Engineer: The target is the molybdopterin-guanine dinucleotide biosynthesis protein from Propionibacteriaceae.
Target sequence: MPHEDSPEKLARMHTWLDLVATEAGVEPEALAANQDALLDLISTVAHGPSRPGAPLTAFLVGVAVGRGADAADLIGRVDRLAAQTPS
Starting antibody, heavy and light variable domains: VH: EVQLLESGGGLVQPGGSLRLSCAASGFTFSSSKMSWVRQAPGKGLEWVSTITYDGITTYDAESVKGRFTISRDNSKNTLYLQMNSLRAEDTAVYYCAKIPSFLDDFDYFQYSDPWGQGTLVTVSS VL: QSALTQPRSVSGSPGQSVTISCTGTRSDVGNLYNVSWYQQHPGKAPKVIIYDVSKRPSGVPDRFSGSKSGNTASLTISGLQAEDEADYYCSAKVLGQYLFGGGTKVTVL

Predicted complex (target, then binder):
């Protein structure tokens, strides 16, 4: 049985992502608003259609959002695509 | 030991409002996703609402959207459900449930464990 | 009208095996990649017995097992015991939503 994530692990994740956001010139609020949905999507992809495709799926979503796609809508559409795709 | 204790249930007329509370202890509340799940008498489980650890994202079942609002106060280790415009079909035992977080190797397992004992809401004239 | 369909009841004698099916009927549920199972005794809160299709939390006996094929998940209880008499619910997560099956009553004869 996996152990539940500690508060320290979550804090380390946020510290790292703050550094990445600063380096990339990205507002951290955009990540916070989409974090739960993206983690959920990536898990679905990894356990279903393609584990190695999971982080690459996040990249494609990011590219499209950067070009003007609505993040919540796109994440939802890709999640439904993953659910419909046999592994 | 993780403990979840719901309160605030009772008898209310249709159209009325009620606020449920869930007091949490035995874990780091501010790091956990939380949910409300209800069960009408003699019926099955129905998910109601979920809130992320920081409160930024909420999800509501279509049957309660616009009427119910999940919230949390991490300084008080308390989860809330504000229920407005109550209807007879909202009559149920309301459970608060913890959703553990697992963030390893693209694993984000999301199941409800543990659950509180529930609080009964009865919506009746 | 649940998006997850379970039989209303199953029964077995002590020592036998019973299997409960959970079939996804909506396209957004799809291939059931994230199925959990909950046991509920009368008057008690539900308790998780299987997560991620086939994994058991600590303290759940190994006579409980889960599997899936396509859009159908299965919970199998082997070596059936009197205390296994309860209601069982499957659950799947669709982004932002949690769905429960209608529940299956297991009767131990």
């Amino acid at each position: 049985m996996p152990h539940e994530d500690s508060p320290e692990k979550l804090a380390r994740m946020h510290t790292w992502l703050d550094l990445v956001a600063t380096e990339a010139g990205v507002e951290p609020e955009a990540l916070a608003a989409n974090q739960d949905a993206l983690l959920d999507l990536i898990s679905t992809v990894a356990h279903g259609p393609s584990r190695p495709g999971a982080p690459l799926t996040a990249f494609l979503v990011g590219v499209a959002v950067g070009r003007g796609a609505d993040a919540a809508d796109l994440i939802g559409r890709v999640d439904r695509l993953a659910a419909q795709t046999p592994s | 030991e993780v403990q979840l204790l719901e309160s605030g249930g009772g008898l209310v007329q249709p159209g009325g409002s009620l606020r449920l509370s869930c007091a949490a202890s035995g874990f780091t509340f501010s790091s956990s996703k939380m949910s409300w799940v209800r069960q009408a008498p003699g019926k099955g489980l129905e998910w109601v609402s979920t809130i992320t650890y920081d409160g930024i994202t909420t999800y509501d079942a279509e049957s309660v959207k616009g009427r119910f609002t999940i919230s949390r106060d991490n300084s008080k280790n308390t989860l809330y459900l504000q229920m407005n415009s109550l209807r007879a079909e909202d009559t149920a035992v309301y459970y608060c449930a913890k959703i553990p977080s697992f963030l390893d190797d693209f694993d984000y397992f999301q199941y409800s464990d543990p659950w509180g004992q529930g609080t009964l809401v009865t919506v009746s004239s | 009208q649940s998006a997850l369909t379970q039989p209303r009841s199953v029964s077995g004698s002590p020592g036998q095996s019973v299997t409960i099916s959970c079939t996804g009927t909506r396209s957004d549920v799809g291939n059931l990649y994230n199925v959990s199972w909950y046991q509920q005794h009368p008057g008690k809160a539900p308790k998780v017995i299987i997560y991620d299709v086939s994994k058991r939390p600590s303290g759940v006996p190994d006579r409980f097992s889960g599997s899936k094929s396509g859009n159908t998940a299965s919970l199998t209880i082997s070596g059936l015991q009197a205390e296994d008499e309860a209601d069982y619910y499957c659950s799947a997560k669709v982004l932002g939503q949690y769905l429960f099956g209608g529940g299956t009553k297991v009767t131990v004869l």
The structures here, and every change in binding we discuss, are a computational model's predictions, not observations. Numbering runs sequentially along each chain. Does heavy Y53M + heavy F106W leave binding unchanged?

Analyst: Yes, predicted binding is essentially unchanged, so the starting design remains the parent. Heavy Y53, in CDR-H2, H-bonds to target H14 and Q35; M53 gives that up and sits against L10 instead. Heavy F106, in CDR-H3, lies over I42, A46, R51 and P55, and its backbone H-bonds to S43. W106 keeps only I42 and P55. Fresh contacts appear nearby, including a heavy S101 H-bond to D5. My inference is that gains and losses roughly cancel, though the pair can't show what either mutation does alone.

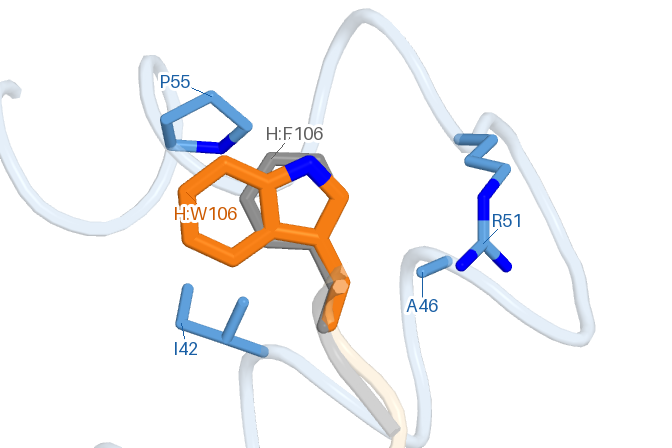
Close-up of heavy F106W, with the old side chain in gray, the new one in orange and target residues I42, A46, R51 and P55 in blue. Throughout, dashed lines are the polar contacts of just the one model drawn; the text goes by what most predictions agree on, which may be fewer bonds.

Engineer: Is the heavy Y53R + heavy Y108I variant a weaker or stronger partner for the target?

Analyst: Weaker, and by a wide margin, according to the model, so neither mutation is kept. In the parent, heavy Y53 H-bonds to H14 and Q35. Heavy Y108, in CDR-H3, does more: it H-bonds to D36, lies against L39 and D40, and its backbone H-bonds to S43. For this mutant the model can't settle on a way of docking, so there are no new contacts to read. Isoleucine is greasy but has neither an aromatic ring nor a group to H-bond with D36, so losing Y108 is a plausible cause. R53 arrives at the same time, however, and may share the blame.

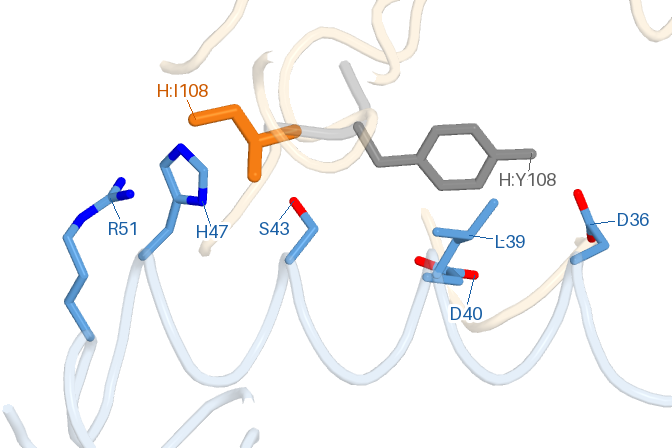
Close-up of heavy Y108I, the variant laid onto the earlier design's pose, with target residues D36, L39, D40, S43, H47 and R51.

Engineer: Is the heavy Y59L + light D28Q variant a poorer binder of the target than the parent?

Analyst: No, it is predicted to be an equivalent binder, and the parent stays as it was. Heavy Y59, in CDR-H2, H-bonds to D36; L59 can't, and finds no lasting contact. Light D28, in CDR-L1, lies against R80, while Q28 touches nothing consistently. Light Y33 also loses its H-bonds to the backbone of T85 and S87, but heavy S101 and F102 gain contacts with D5. Perhaps D36 can spare Y59 because heavy K33, a positive charge, still suits this acidic residue.

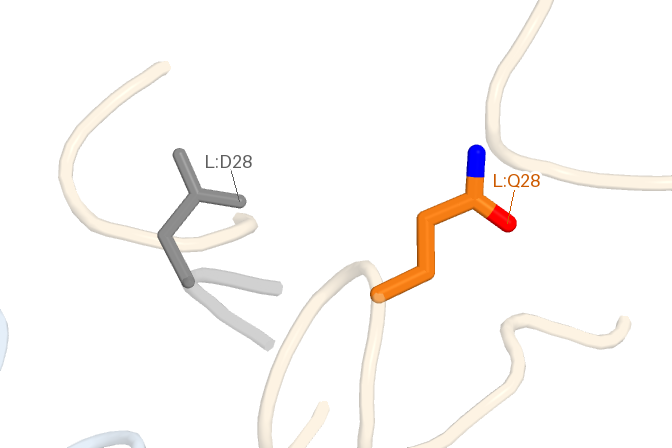
Close-up of light D28Q, the old binder laid onto the new pose, with no target residue close enough to be drawn.

Engineer: Does heavy P100Y + light Y33H improve binding, or is it a liability?

Analyst: Neither; the prediction is neutral, and the parent doesn't change. Heavy P100, in CDR-H3, rests on E4. Y100 covers both H3 and E4 and H-bonds to their backbone. Light Y33, in CDR-L1, touches G48, P49, A83 and S87 and H-bonds to the backbone of T85 and S87. H33 turns to D40 and D79 instead, with an H-bond to D79. Meanwhile heavy T52, Y53 and I56 each lose a contact in CDR-H2. Those losses may offset the new polar contacts, but the two mutations can't be separated.

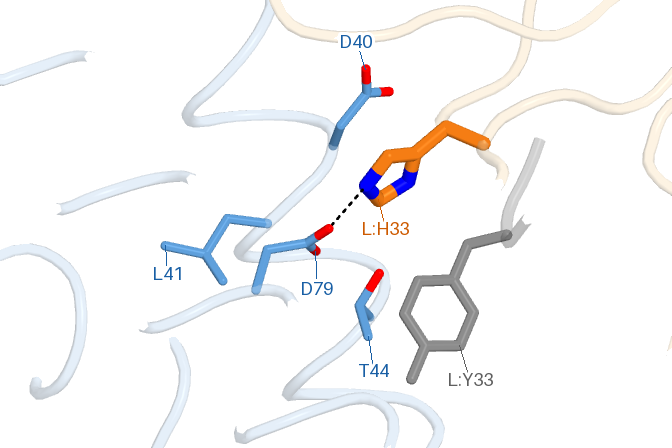
Close-up of light Y33H, the old binder laid onto the new pose, with target residues D40, L41, T44 and D79.

Engineer: I wonder if you could help me understand the effect of light G30D on how well the binder recognises the target.

Analyst: Predicted recognition looks essentially the same, so glycine stays. Light G30, in CDR-L1, only grazes A83. D30 grazes A83 and Q84, and neighbouring light D28 loses its contact with R80. The new charge finds no partner, which probably explains why it brings no benefit.

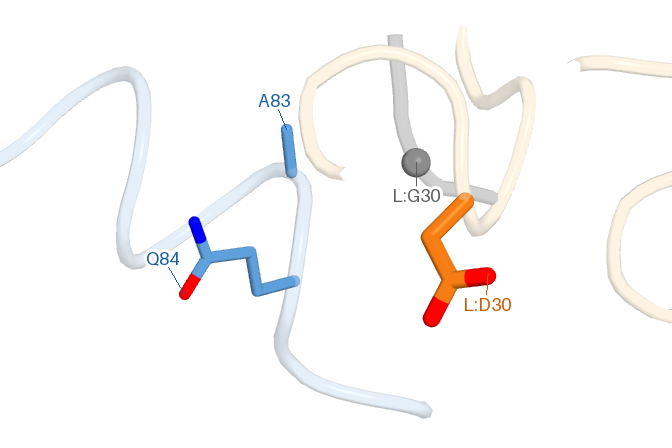
Close-up of light G30D beside target residues A83 and Q84.

Engineer: Comment on whether heavy P100L favours or disfavours binding to the target.

Analyst: It does neither, by the model's reckoning, and P100 is retained. Proline and leucine both rest on E4 from CDR-H3, one nonpolar side chain standing in for another. Elsewhere, heavy F106 loses its backbone H-bond to S43 and light N31 its H-bonds with A83, while light Y33 picks up T44. The local contact is so similar that a neutral result seems reasonable.

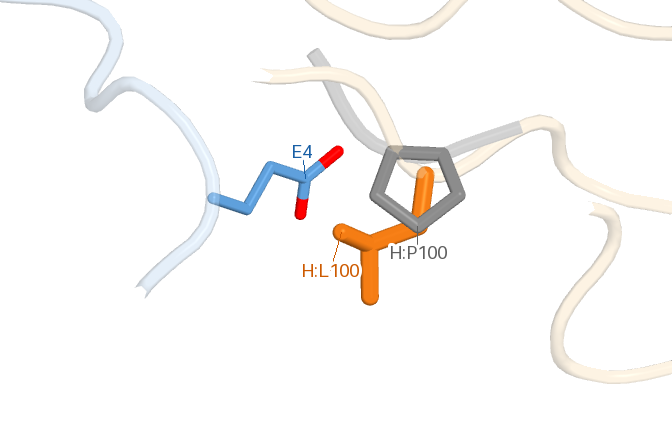
Close-up of heavy P100L beside target residue E4.

Engineer: Does heavy S31V + heavy F102N leave binding unchanged?

Analyst: No, predicted binding goes up, and both mutations are carried forward into a new parent. Heavy S31, in CDR-H1, just skims P7 and L10; V31 settles firmly against S6, P7 and L10. Heavy F102, in CDR-H3, covers P2, H3 and E4, whereas N102 keeps only H3. Light K93 also gains an H-bond to T44, while heavy P100 loses E4 and heavy D107 stops resting on H47. Valine's extra nonpolar surface beside P7 and L10 is a likely contributor. What N102 adds is unclear, since it touches less than F102 did.

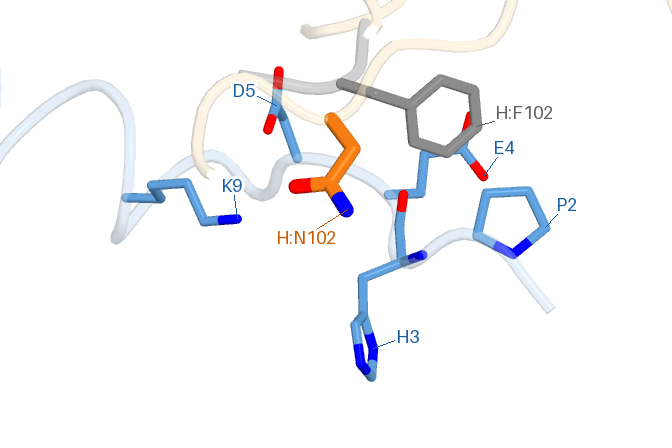
Close-up of heavy F102N with target residues P2, H3, E4, D5 and K9.

Engineer: With V31 and N102 now in the parent, is the heavy L103P + light S58H variant a weaker or stronger partner for the target?

Analyst: Apparently neither; the model ranks it level with the parent, which stands. Heavy L103, in CDR-H3, lies against D5 and L39, and its backbone H-bonds to D5. P103 loses all of that and merely grazes K9. Light S58, in CDR-L2, touches M1, and H58 still does. Heavy K33 and F109 gain contact with D36, while heavy Y108 loses its contacts there. The contacts don't really explain why so large a loss at 103 costs nothing overall.

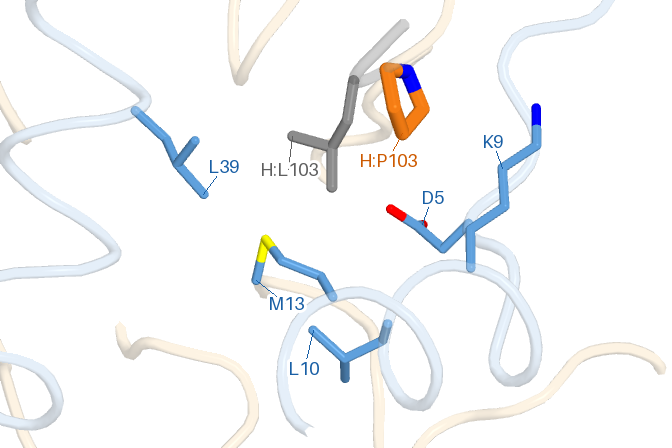
Close-up of heavy L103P with target residues D5, K9, L10, M13 and L39.

Engineer: Is the heavy K33R + heavy D104L variant a poorer binder of the target than the parent?

Analyst: Yes, a far poorer binder in the prediction, so both mutations are dropped. Heavy K33, in CDR-H1, forms a salt bridge with D36, and R33 forms salt bridges with both D36 and D40. Heavy D104, in CDR-H3, forms a salt bridge with K9; L104 can only brush H3 and K9. Heavy V31 also loses P7, Y53 loses L10, and Y59 loses its H-bond to D36. Since position 33 keeps its charge pairing, replacing the acid opposite K9 with an uncharged side chain looks the likelier cause, but the pair doesn't prove it.

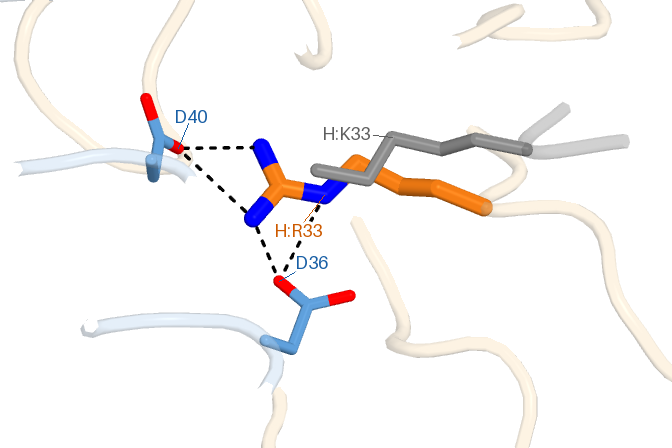
Close-up of heavy K33R with target residues D36 and D40.

Engineer: Does heavy L103R + light L95F improve binding, or is it a liability?

Analyst: It's a liability, the model predicts, and the parent is unchanged. Heavy R103 keeps L103's contacts with D5 and L39, adds L10, and forms a salt bridge with D5. Light L95, in CDR-L3, sits among A37, D40, I75 and D79. F95 gives up A37 and D40, reaches G76, and gains a backbone H-bond to D79. Heavy Y108 loses its H-bond to D36 and its contact with D40. The bulkier phenylalanine may fit less well where leucine sat, but R103 can't be cleared, even with its new salt bridge.

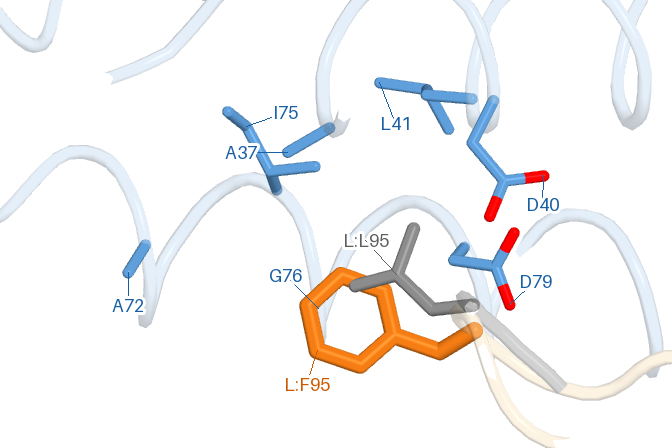
Close-up of light L95F with target residues A37, D40, L41, A72, I75, G76 and D79.

Engineer: I wonder if you could help me understand the effect of heavy N102L + heavy F109W on how well the binder recognises the target.

Analyst: Recognition suffers in the prediction, so N102 and F109 stay. Heavy N102 rests on H3; L102 shifts to P2 and E4. Heavy F109, also in CDR-H3, has no dependable contact with the target, and W109 does little more than graze P2. Leucine can't form H-bonds among these polar and charged neighbours, which may be part of the cost. The tryptophan could equally be responsible.

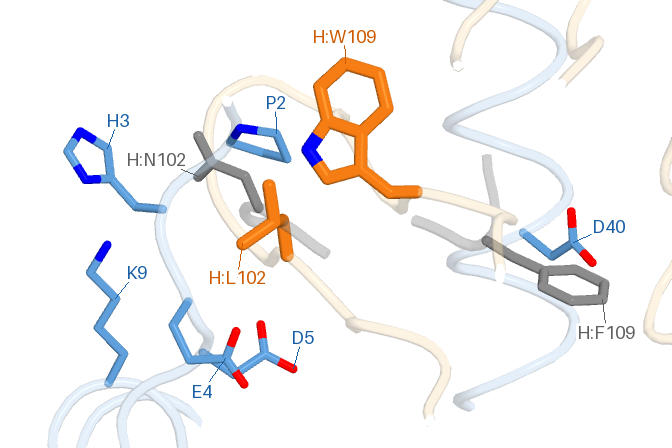
Close-up of heavy N102L and heavy F109W with target residues P2, H3, E4, D5, K9 and D40.

Engineer: Comment on whether heavy T28W + heavy F109D favours or disfavours binding to the target.

Analyst: The model says it favours binding, and both mutations join V31 and N102 in the new parent. Heavy T28, in CDR-H1, touches P7 alone; W28 spreads over D5, S6 and P7. Heavy D109 now lies against D40, but it is an acid close to two others, D36 and D40. Heavy N102 gains an H-bond to K9, while heavy Y53 loses Q35 and light S58 loses M1. The broad aromatic surface of W28 is the more natural explanation. D109 puts like charges together, so its share of the gain is uncertain.

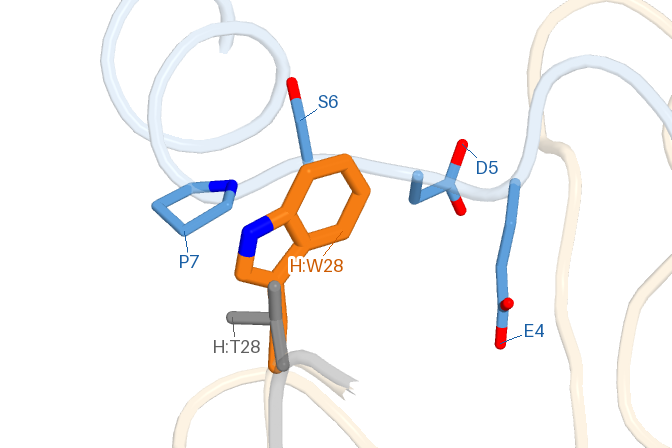
Close-up of heavy T28W with target residues E4, D5, S6 and P7.

Engineer: Heavy P100L comes up again, now on this parent. Does it leave binding unchanged?

Analyst: No, predicted binding goes down this time, and proline stays. Here P100 only skims E4, while L100 sits more fully against it. Yet heavy S101 loses its H-bond to D5, heavy D109 its contact with D40, and light D52 its contact with H47. The cost probably comes from those disturbed neighbours rather than from position 100 itself. The same mutation was neutral in the starting design, so its effect depends on the surrounding loop.

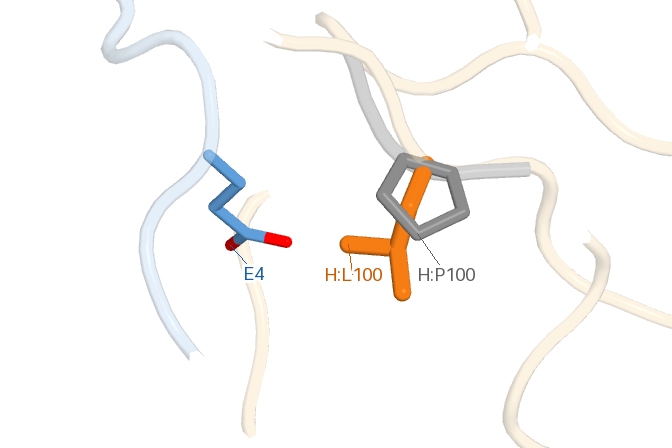
Close-up of heavy P100L, made on the later parent, beside target residue E4.

Engineer: Is the light Y33I variant a weaker or stronger partner for the target?

Analyst: Apparently neither, on the model's ranking, so Y33 remains. Light Y33 touches G48, P49 and S87 and H-bonds to the backbone of T85 and S87. I33 loses those H-bonds but nestles against T44, H47, G48 and A82. Light K93 also loses an H-bond to the backbone of D40. New nonpolar contact probably makes up for the missing polar ones.

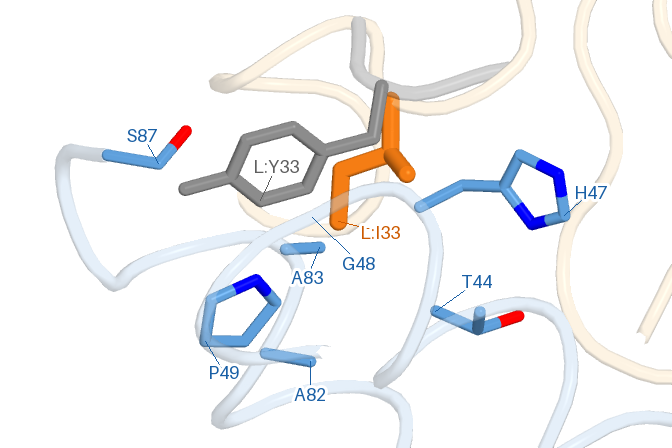
Close-up of light Y33I with target residues T44, H47, G48, P49, A82, A83 and S87.

Engineer: Is the heavy V31K + heavy Y108N variant a poorer binder of the target than the parent?

Analyst: Yes, much poorer in the prediction, and neither mutation is kept. Heavy V31 rests on P7 and L10. Heavy Y108 H-bonds to D36, lies against D36, L39 and D40, and makes a backbone H-bond to S43. Once more the model finds no docking arrangement it trusts, so the new contacts are unknown. Asparagine is polar but lacks tyrosine's large aromatic ring, which may matter here. Lysine also puts a charge where valine met nonpolar P7 and L10, so the blame can't be assigned.

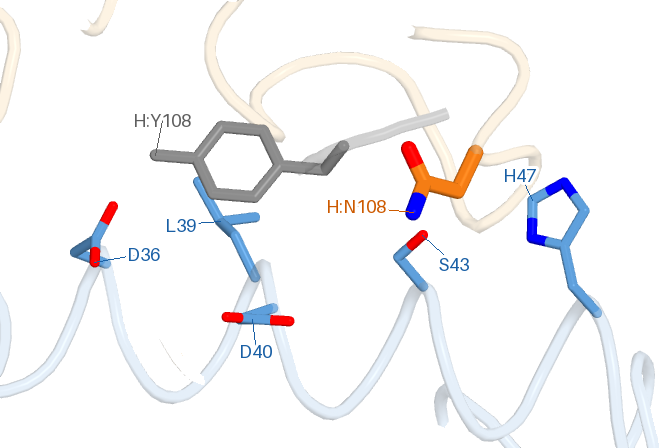
Close-up of heavy Y108N, the variant laid onto the earlier design's pose, with target residues D36, L39, D40, S43 and H47.

Engineer: Does heavy T52S improve binding, or is it a liability?

Analyst: It improves binding, the model predicts, and S52 is carried forward into a new parent. Heavy T52, in CDR-H2, sits against D36, and so does S52. The differences are around it: heavy Y53 regains its H-bond to Q35, heavy T57 now touches D36, and heavy D109 is no longer crowded against that acid. Serine is smaller than threonine, which may let these neighbours settle better. This is a single mutation, so the predicted gain belongs to it.

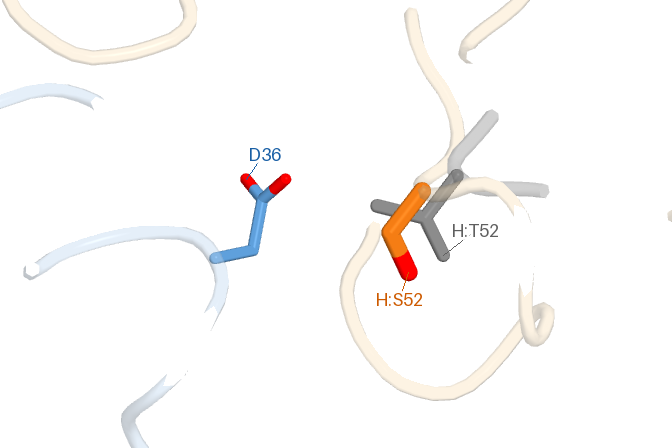
Close-up of heavy T52S beside target residue D36.

Engineer: I wonder if you could help me understand the effect of light N31I on how well the binder recognises the target.

Analyst: Predicted recognition looks essentially the same, so N31 stays. Light N31, in CDR-L1, pairs with A83 backbone to backbone, and its side chain H-bonds to A83's backbone too. I31 keeps the first link, loses the second, and spreads over A83, Q84, T85 and P86. Light S27 loses its contacts with Q84. The added nonpolar contact probably balances the lost H-bonds.

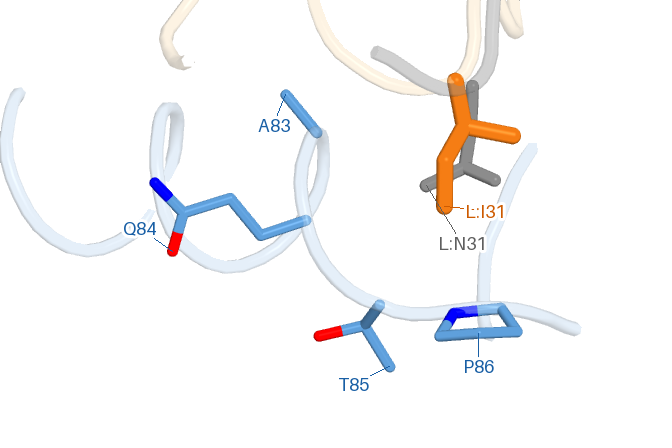
Close-up of light N31I with target residues A83, Q84, T85 and P86.

Engineer: Which design comes out best overall?

Analyst: The parent carrying heavy T28W + S31V + T52S + F102N + F109D, with the light chain untouched. It is predicted to bind far better than the starting antibody.
Best design, heavy and light variable domains: VH: EVQLLESGGGLVQPGGSLRLSCAASGFWFSVSKMSWVRQAPGKGLEWVSTISYDGITTYDAESVKGRFTISRDNSKNTLYLQMNSLRAEDTAVYYCAKIPSNLDDFDYDQYSDPWGQGTLVTVSS VL: QSALTQPRSVSGSPGQSVTISCTGTRSDVGNLYNVSWYQQHPGKAPKVIIYDVSKRPSGVPDRFSGSKSGNTASLTISGLQAEDEADYYCSAKVLGQYLFGGGTKVTVL

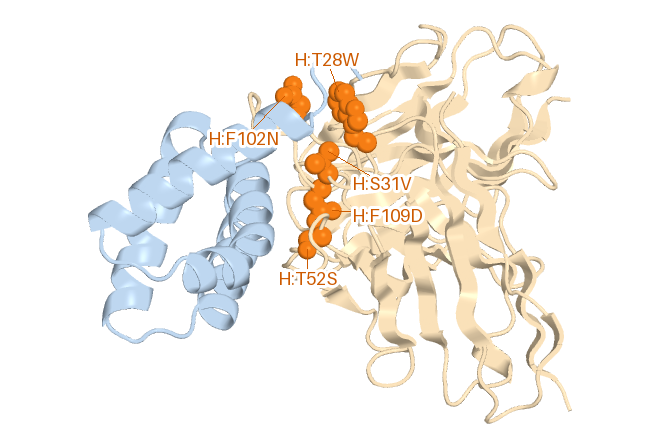
The whole final complex, with the target in pale blue, the binder in pale orange and the side chains that differ from the start as orange spheres.

Engineer: So what does this target want from a binder?

Analyst: The predictions favor a heavy chain that carries most of the interface and matches two kinds of surface. Around S6, P7 and L10, they favor nonpolar bulk from CDR-H1: a broad aromatic at heavy 28 and valine at heavy 31. Both came in with partners, so their individual shares are inferred.

The acidic patch at D36 and D40 suits positive charge, supplied by heavy K33 and light K93. R33 keeps that pairing, but appears only in a failed pair, and K93 was never varied. Heavy 52 is best small: serine beats threonine there, the clearest single lesson. Keep tyrosine at heavy 108, where it meets D36, L39 and D40. Both mutants that replaced it lost their predicted pose, though each carried a second mutation.

Facing K9, keep an acid at heavy 104. Asparagine at heavy 102 can also H-bond to K9, and leucine there came with a loss, again in a pair. Keep proline at heavy 100, since leucine ranges from neutral to harmful depending on the background. Heavy 103 is unsettled: proline was tolerated, while arginine sat in a worse pair. D109 belongs to the best design, but its closeness to D40 is no reason to add more acids there.

In the light chain, leucine at 95 is the safer choice over phenylalanine, with the same caution about pairs. CDR-L1 is forgiving: the changes tried at 28, 30, 31 and 33 were all about neutral, so it has room for variation but has offered no predicted gain. Above all, avoid disturbing heavy Y108, losing the acid opposite K9, or putting a charge against P7 and L10.